# Nanobody substitutions against a nicotinamidase-related amidase

The target was a nicotinamidase-related amidase from unclassified Lachnospiraceae.

Target sequence: MNILLIIDMQQTYFSKDWYDFTLIAKINHRIDEILAAGGLVIYVKNVAKHNGEPYISDFVEGLKVVGDNIFLKHAADAFTTPELDAFLKAQGVTSIEVVGIDGNVCVYKTALGAGKAGYEVRYNMDCIGTKGKEIKEKTLLGLQEAGIQI

Starting nanobody, numbered sequentially along the chain: QVQLQESGGGLVQAGGSLTLSCAVSGLTSSTTYLGWFRQAPGKEREFVAAIGVFDGSTYYTDSVKGRFTISRDNAKNTVFLQMNSLKPEDTAVYYCAAILFSFDGVLRDEDAYDYWGQGTQVTVSS

Here is the predicted structure of the unmutated complex.
Amino acid sequence: MNILLIIDMQQTYFSKDWYDFTLIAKINHRIDEILAAGGLVIYVKNVAKHNGEPYISDFVEGLKVVGDNIFLKHAADAFTTPELDAFLKAQGVTSIEVVGIDGNVCVYKTALGAGKAGYEVRYNMDCIGTKGKEIKEKTLLGLQEAGIQI
Amino acid sequence: QVQLQESGGGLVQAGGSLTLSCAVSGLTSSTTYLGWFRQAPGKEREFVAAIGVFDGSTYYTDSVKGRFTISRDNAKNTVFLQMNSLKPEDTAVYYCAAILFSFDGVLRDEDAYDYWGQGTQVTVSS
Repeated sequence: MNILLIIDMQQTYFSKDWYDFTLIAKINHRIDEILAAGGLVIYVKNVAKHNGEPYISDFVEGLKVVGDNIFLKHAADAFTTPELDAFLKAQGVTSIEVVGIDGNVCVYKTALGAGKAGYEVRYNMDCIGTKGKEIKEKTLLGLQEAGIQI
Repeated sequence: QVQLQESGGGLVQAGGSLTLSCAVSGLTSSTTYLGWFRQAPGKEREFVAAIGVFDGSTYYTDSVKGRFTISRDNAKNTVFLQMNSLKPEDTAVYYCAAILFSFDGVLRDEDAYDYWGQGTQVTVSS
């Protein structure tokens, strides 16, 4: 079963000129491919703070939202949310593809967390955004050391 | 746009004290943390301290706990780093930084910080 894990594609992060909006179209295309293959799409939203209170931004405008598999995280690594791992284990999942933002922070840490949880992990660079021009060398080295497919 | 400008760096003898300041402009309700990082020659930039804009909570790397104090003057939009009992290993360029729309789980990760100052040199002589 093909699993697509979509990280932090939320409107608040696209309200600044940090990420290329073409990323949304790339992820939407990947969603279509996963669904056509009989795969599963899972979303993770970051819980942030606004005026000192918990704040959960809506998904970015234009993102395809398919199904109800939405999890909340309070740290960079989505696998600090035990419900996510429990859900994946219950489905018999052994392999996941991670996409979204930011490739040097939440997506990176989540890919590492997934590897530690025992999954085969794909870090799909075509569907990952970063605030800088590129994914940093230390990120790529850390993924390689963890055996994560780029 | 948040803008950050550090000052107060310089040369100080080991055991001495120094106060760094960071003038902050353009703060919004989405600015959640202000922090200090440092980069010693030949080393990666590392987290020093952070302060929560709304709750005043403070965070420190272990090597500076009990010696450094981060504080903020809301009226002047200024963040301070009081550095006491300075050691030669505290020698570095010190950077002020800000996070928008964030959570405390990434405070130590420089890649999570959205805006950065130019840095100020601190040199601690033995």

Each reported effect rests on a computed assessment of a predicted complex, so neither structures nor outcomes were measured.

## Step 1: leucine 100 to phenylalanine

With leucine 100 changed to phenylalanine, the binder was predicted to grip the target less well. This CDR3 leucine had packed against target Trp18, and the variant could not be placed reliably. A rigid ring may have fitted that spot less easily than a branched aliphatic chain. The starting design remained the incumbent.

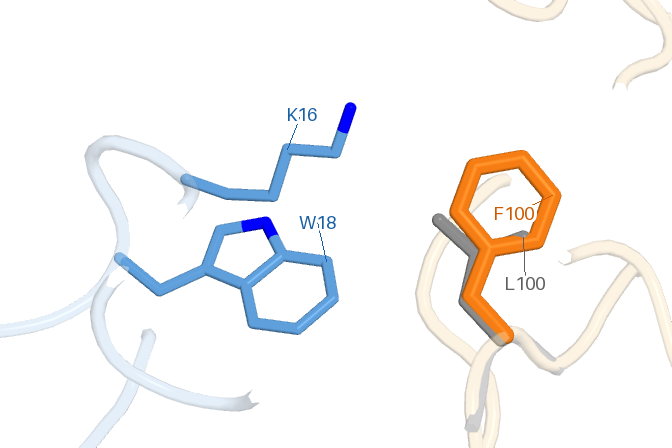
Leucine 100 to phenylalanine, overlaid on the earlier pose, with the old side chain gray, the new one orange and target Lys16 and Trp18 blue. Only one of the repeated predictions is pictured each time, with dashes for its possible hydrogen bonds; a bond that most other predictions lack is treated as absent in the text.

## Step 2: phenylalanine 101 to arginine

As a variant of the incumbent, phenylalanine 101 to arginine was a weaker predicted binder. The CDR3 ring had rested on target Thr12, whereas the variant's pose was uncertain. A flexible, charged chain was probably a poor replacement for a nonpolar packing surface.

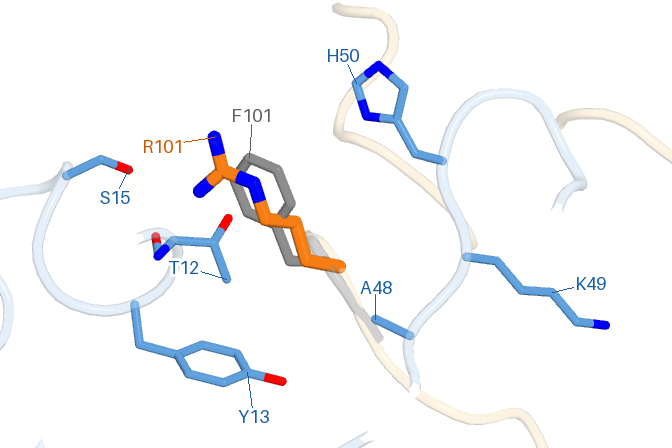
Phenylalanine 101 to arginine, overlaid on the earlier pose near target Thr12, Tyr13 and His50.

## Step 3: tyrosine 115 to arginine

With tyrosine 115 to arginine in place, predicted binding was weaker than for the incumbent. Tyr115, in CDR3, had only grazed target Trp18, and no dependable pose emerged with arginine. So light a contact did not readily explain the loss.

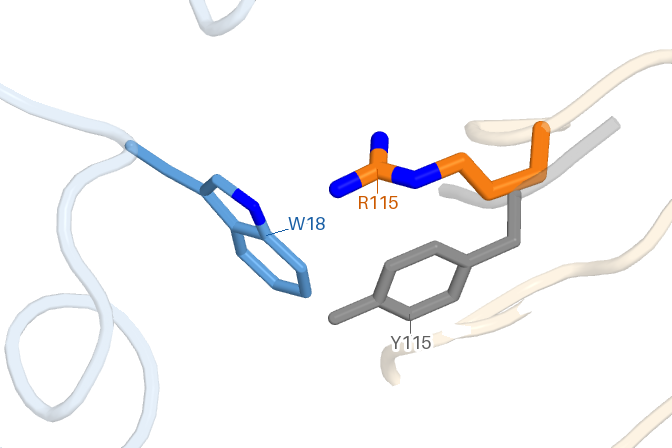
Tyrosine 115 to arginine beside target Trp18.

## Step 4: glutamate 110 to valine and aspartate 111 to serine

With glutamate 110 changed to valine and aspartate 111 to serine, the modelled grip was far worse. In CDR3, Glu110 had formed a salt bridge with target Lys138, while Asp111 had bridged to Lys136 and packed on it and Asn104. The variant's placement was unresolved. Removing both negative charges opposite these lysines was a plausible cause, though their shares could not be separated.

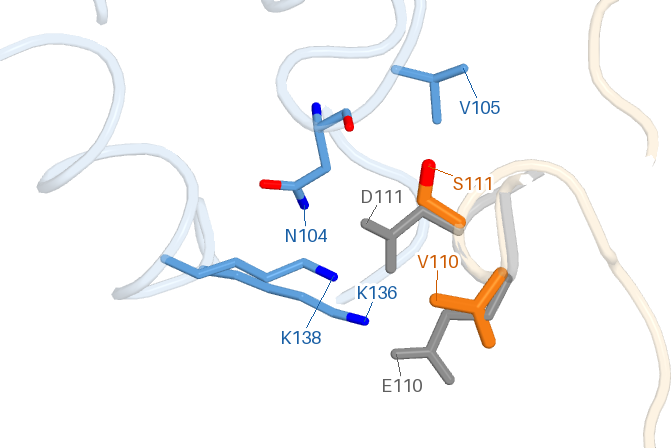
Glutamate 110 to valine and aspartate 111 to serine, overlaid on the earlier pose near target Asn104, Lys136 and Lys138.

## Step 5: phenylalanine 101 to tyrosine and alanine 112 to glutamate

Combining phenylalanine 101 to tyrosine with alanine 112 to glutamate gave a much weaker predicted binder. Phe101 had packed on target Thr12, and Ala112, also in CDR3, had brushed target Val105 and Lys131. No trustworthy pose resulted. Both substitutions added size and polarity, and either could have disturbed the fit.

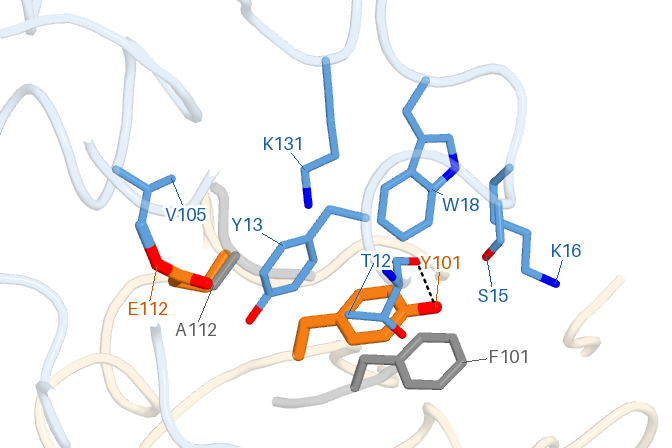
Phenylalanine 101 to tyrosine and alanine 112 to glutamate, with target Thr12, Val105 and Lys131.

## Step 6: serine 29 to lysine

With serine 29 to lysine in place, computed binding fell below the incumbent's. The CDR1 serine had hydrogen-bonded to target His50, and the variant had no clear placement. Lysine's long, charged chain may have been unable to replace that short-range bond.

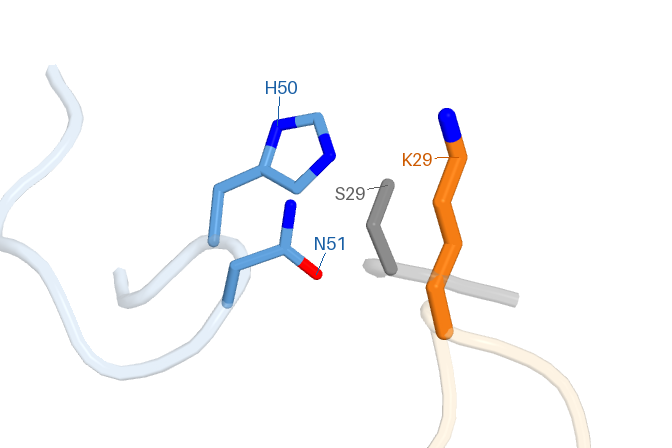
Serine 29 to lysine near target His50 and Asn51.

## Step 7: tyrosine 115 to methionine

With tyrosine 115 changed to methionine, the binder was expected to hold the target far less well. The pose was again uncertain. Since both a charged and a nonpolar replacement had fared badly, the tyrosine may have supported the shape of CDR3 beyond its faint contact with target Trp18.

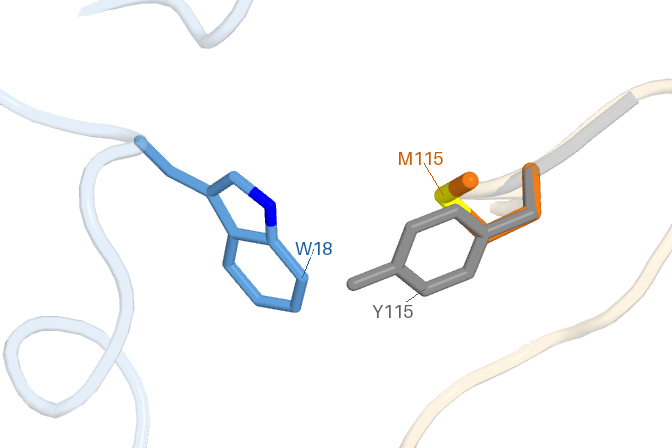
Tyrosine 115 to methionine, overlaid on the earlier pose beside target Trp18.

## Step 8: threonine 32 to serine and phenylalanine 103 to tyrosine

The variant carrying threonine 32 to serine and phenylalanine 103 to tyrosine was a weaker modelled binder than the incumbent. Thr32 in CDR1 had packed on target Lys49, and Phe103 in CDR3 on target Asn46, His74 and Ala75. The new contacts could not be established. The missing methyl, the added hydroxyl or both might have been responsible.

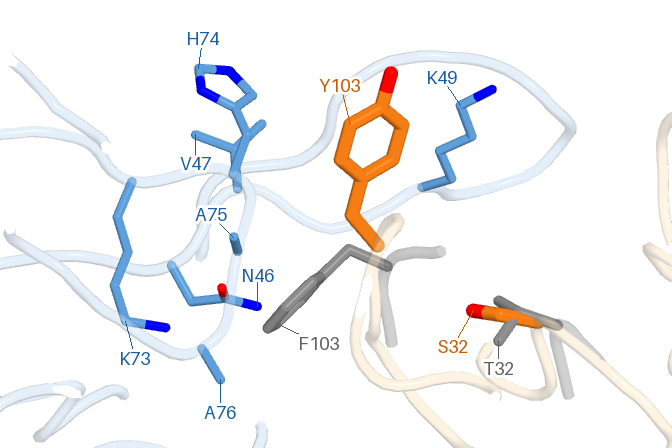
Threonine 32 to serine and phenylalanine 103 to tyrosine, with target Asn46, Lys49, His74 and Ala75.

## Step 9: phenylalanine 101 to tyrosine and phenylalanine 103 to tryptophan

With phenylalanine 101 to tyrosine and phenylalanine 103 to tryptophan in place, predicted binding weakened. The original rings had covered target Thr12, Asn46, His74 and Ala75, and the variant lacked a reliable pose. Both replacements were larger and carried a polar group, suggesting that at least one site preferred a plain phenyl ring.

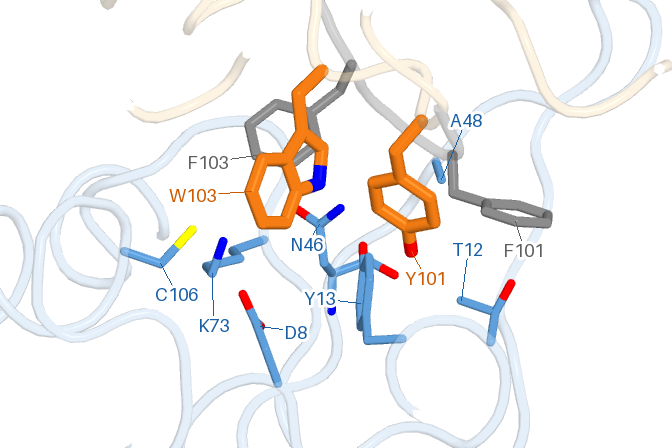
Phenylalanine 101 to tyrosine and phenylalanine 103 to tryptophan, overlaid on the earlier pose near target Thr12, Tyr13 and Asn46.

## Step 10: phenylalanine 54 to asparagine and leucine 100 to asparagine

With phenylalanine 54 and leucine 100 both changed to asparagine, the computed grip was worse. Phe54 in CDR2 had lain against target Asn51 and Gly52, and Leu100 against target Trp18. The variant could not be positioned with confidence. Small polar amides probably packed less well at one or both sites. The starting design was still the incumbent.

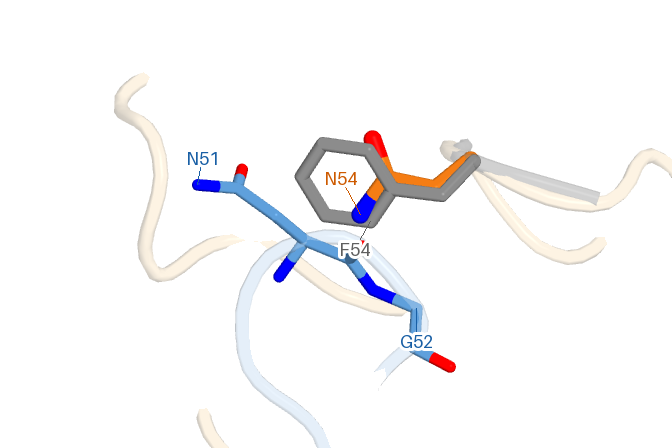
Phenylalanine 54 to asparagine beside target Asn51 and Gly52.

## Step 11: glutamate 110 to proline

As a variant of the incumbent, glutamate 110 to proline was predicted to bind about equally well, and it was not carried forward. The salt bridge to target Lys138 disappeared, and proline made no lasting contact. That bridge therefore seemed dispensable. This cast suspicion on the loss of Asp111 in step 4, although valine at 110 was never tested alone.

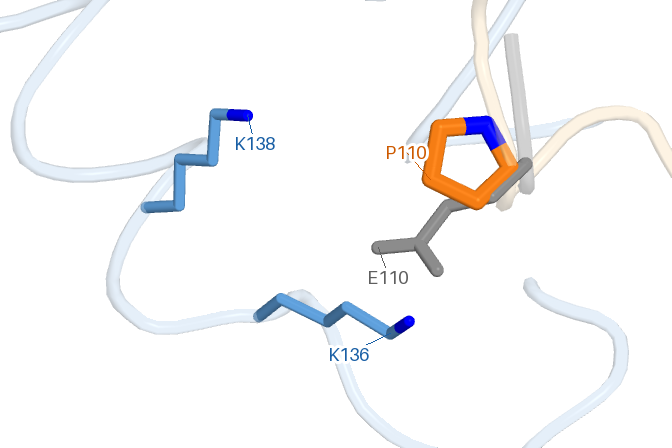
Glutamate 110 to proline near target Lys136 and Lys138.

## Step 12: aspartate 114 to phenylalanine

With aspartate 114 to phenylalanine in place, predicted binding was stronger, and this variant became the incumbent. The CDR3 aspartate had packed on target Trp18 and formed a salt bridge with Lys131. Phenylalanine gave up the bridge but packed on target Tyr13, Trp18 and Lys131. Two aromatic rings and a lysine's hydrocarbon stem apparently offered more to a nonpolar ring than to a carboxylate, which is costly to strip of water.

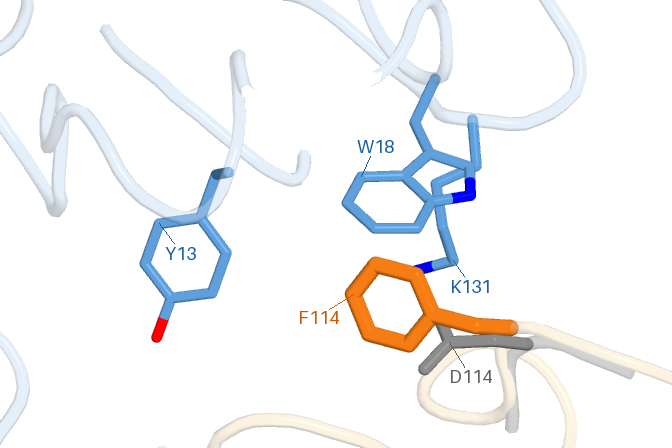
Aspartate 114 to phenylalanine among target Tyr13, Trp18 and Lys131.

## Step 13: serine 29 to tyrosine

With serine 29 changed to tyrosine, the modelled grip was about the same, so serine stayed. In the incumbent, Ser29 had packed on and hydrogen-bonded to target His50, with a further bond between its backbone and that of target Asn51. Tyrosine kept only the packing. Elsewhere, binder Phe114 gained a backbone hydrogen bond to target Trp18, which may have offset the losses.

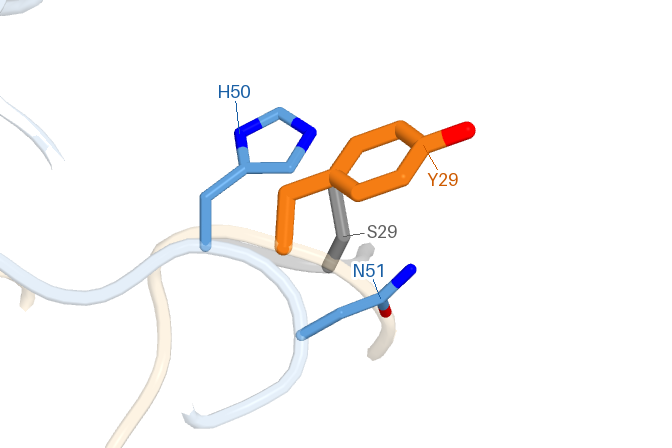
Serine 29 to tyrosine beside target His50 and Asn51.

## Step 14: serine 30 to glutamate and phenylalanine 54 to valine

Serine 30 to glutamate together with phenylalanine 54 to valine made a stronger predicted binder, and both were carried forward. Ser30 in CDR1 had skimmed target Lys49 and His50, while glutamate skimmed only His50. Valine preserved the packing on target Asn51 and Gly52, so a ring seemed unnecessary there. These contacts did not explain the gain, and neither substitution could be credited alone.

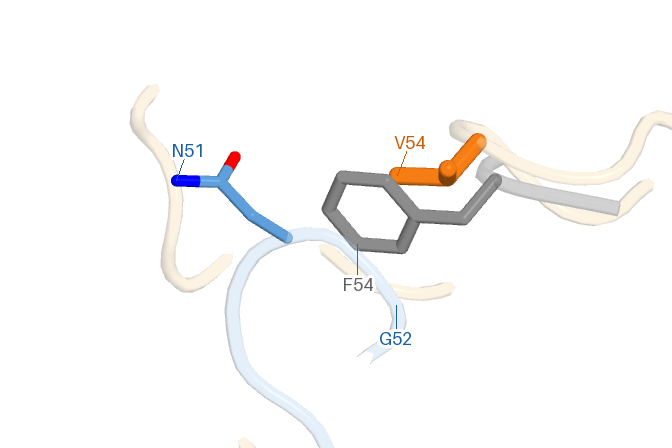
Phenylalanine 54 to valine against target Asn51 and Gly52.

## Step 15: threonine 32 to asparagine

With threonine 32 to asparagine in place, computed binding exceeded the incumbent's, and the substitution was kept. Threonine had packed on target Lys49, whereas asparagine hydrogen-bonded to its backbone. The amide probably reached a partner that a shorter hydroxyl side chain could not.

Other contacts shifted too. Binder Ser102 gained a hydrogen bond to the backbone of target Val47, binder Glu30 packed on His50, and framework Gln1 packed on target Lys16. Binder Phe103 lost its packing on target Asn46.

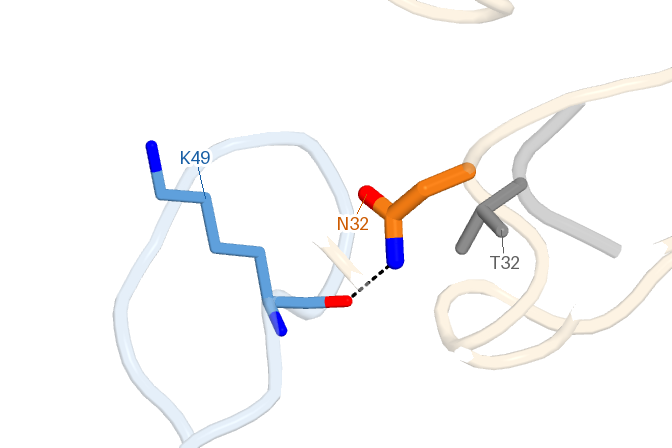
Threonine 32 to asparagine beside target Lys49.

## Step 16: serine 29 to histidine

With serine 29 changed to histidine, the binder was predicted to grip less well, and the incumbent stood. Histidine retained the packing and hydrogen bond with target His50 but lost the backbone pairing with Asn51. That loss may have contributed, but tyrosine had shed the same bond without penalty in an earlier incumbent, so the explanation was incomplete.

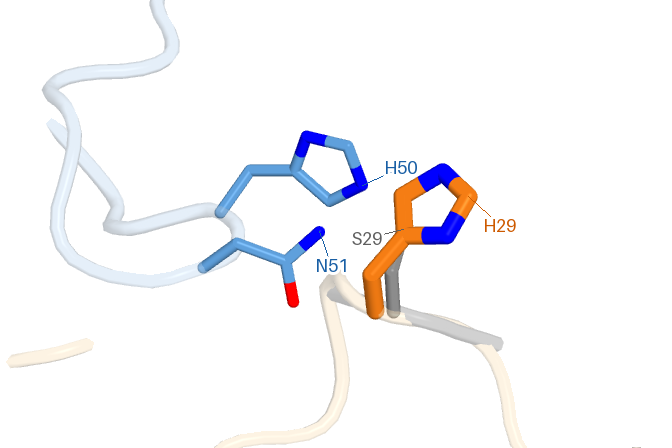
Serine 29 to histidine near target His50 and Asn51.

## Step 17: serine 29 to histidine and valine 106 to phenylalanine

Pairing serine 29 to histidine with valine 106 to phenylalanine produced a far weaker modelled binder, which was set aside. His29 packed on target His50 and Asn51, kept the backbone pairing, and hydrogen-bonded to Asn51 instead of His50. Val106 in CDR3 had lightly touched target Ala76 and Val105, while phenylalanine packed on both and on Lys109.

Binder Glu110 gained a salt bridge to target Lys138, but three binder contacts vanished: Gln1 with Lys16, Ser102 with the Val47 backbone, and Phe114 with Tyr13. The drop exceeded that for histidine alone, suggesting that the bulky ring displaced CDR3.

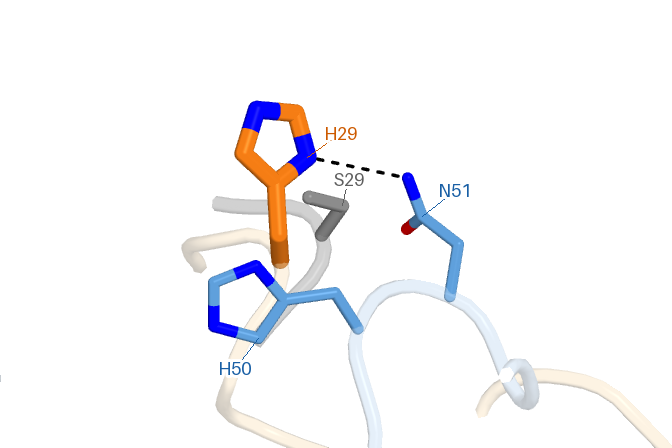
Serine 29 to histidine with target His50 and Asn51.

## Step 18: serine 29 to histidine and arginine 108 to proline

With serine 29 to histidine and arginine 108 to proline in place, predicted binding was far weaker than for the incumbent. His29 preserved all of serine's contacts, and neither residue at CDR3 position 108 touched the target consistently.

Binder Asn32 gained packing on target Lys49, and Phe103 on target Asn46 and Cys106. However, binder Gln1 left Lys16, and Ser102 lost both its Val47 backbone bond and its packing on Ala48. Proline may have reshaped the loop by restricting its backbone, though it was not tested alone.

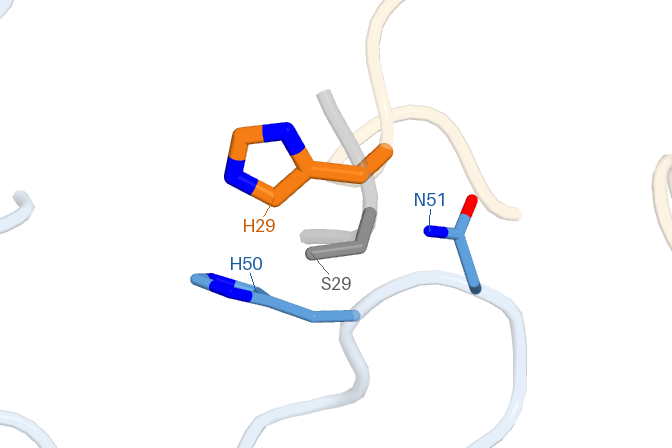
Serine 29 to histidine alongside target His50 and Asn51.

## The final design and what the target wants

The best design was the incumbent from step 15, combining serine 30 to glutamate, threonine 32 to asparagine, phenylalanine 54 to valine and aspartate 114 to phenylalanine. Its predicted binding was far stronger than the starting design's, and its interface was modelled with confidence.

Final sequence: QVQLQESGGGLVQAGGSLTLSCAVSGLTSETNYLGWFRQAPGKEREFVAAIGVVDGSTYYTDSVKGRFTISRDNAKNTVFLQMNSLKPEDTAVYYCAAILFSFDGVLRDEDAYFYWGQGTQVTVSS

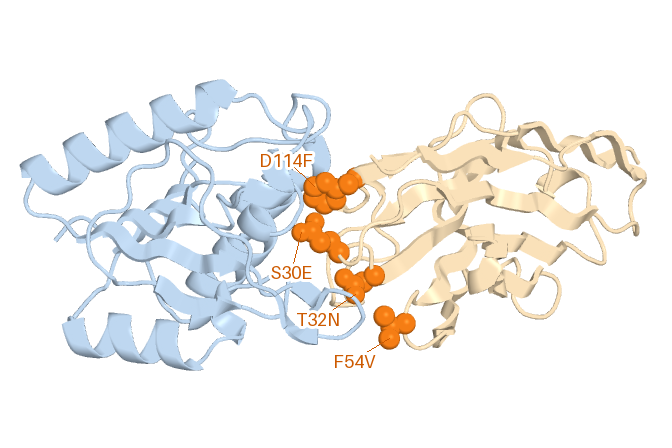
The final complex, with the target pale blue, the binder pale orange and side chains that differ from the start as orange spheres.

The predictions favored nonpolar and aromatic CDR3 side chains around target Tyr13 and Trp18. In the final model, binder Phe114 packed on both, Leu100 and Tyr115 on Trp18, and Phe101 on Tyr13. Binder Phe103 covered target His74, Ala75 and Ala76.

Along target residues 47 to 51, they favored compact hydrogen-bonding side chains: binder Ser29 for His50 and Asn51, Asn32 for the Lys49 backbone, and Ser102 for the Val47 backbone. Binder Glu30, finally bonded to target Thr12 and His50, and Val54, packed on Asn51, were supported only as a pair. An acid at binder position 111, facing target Lys136, appeared worth keeping, while the charge at 110 seemed optional.

The predictions argued against lysine or histidine at binder position 29, phenylalanine at 100, arginine at 101, and arginine or methionine at 115. On evidence from combined substitutions only, they also discouraged larger rings at 101 and 103, bulk at 106 and proline at 108. Added contacts were best avoided when they came at the expense of the existing CDR3 fit.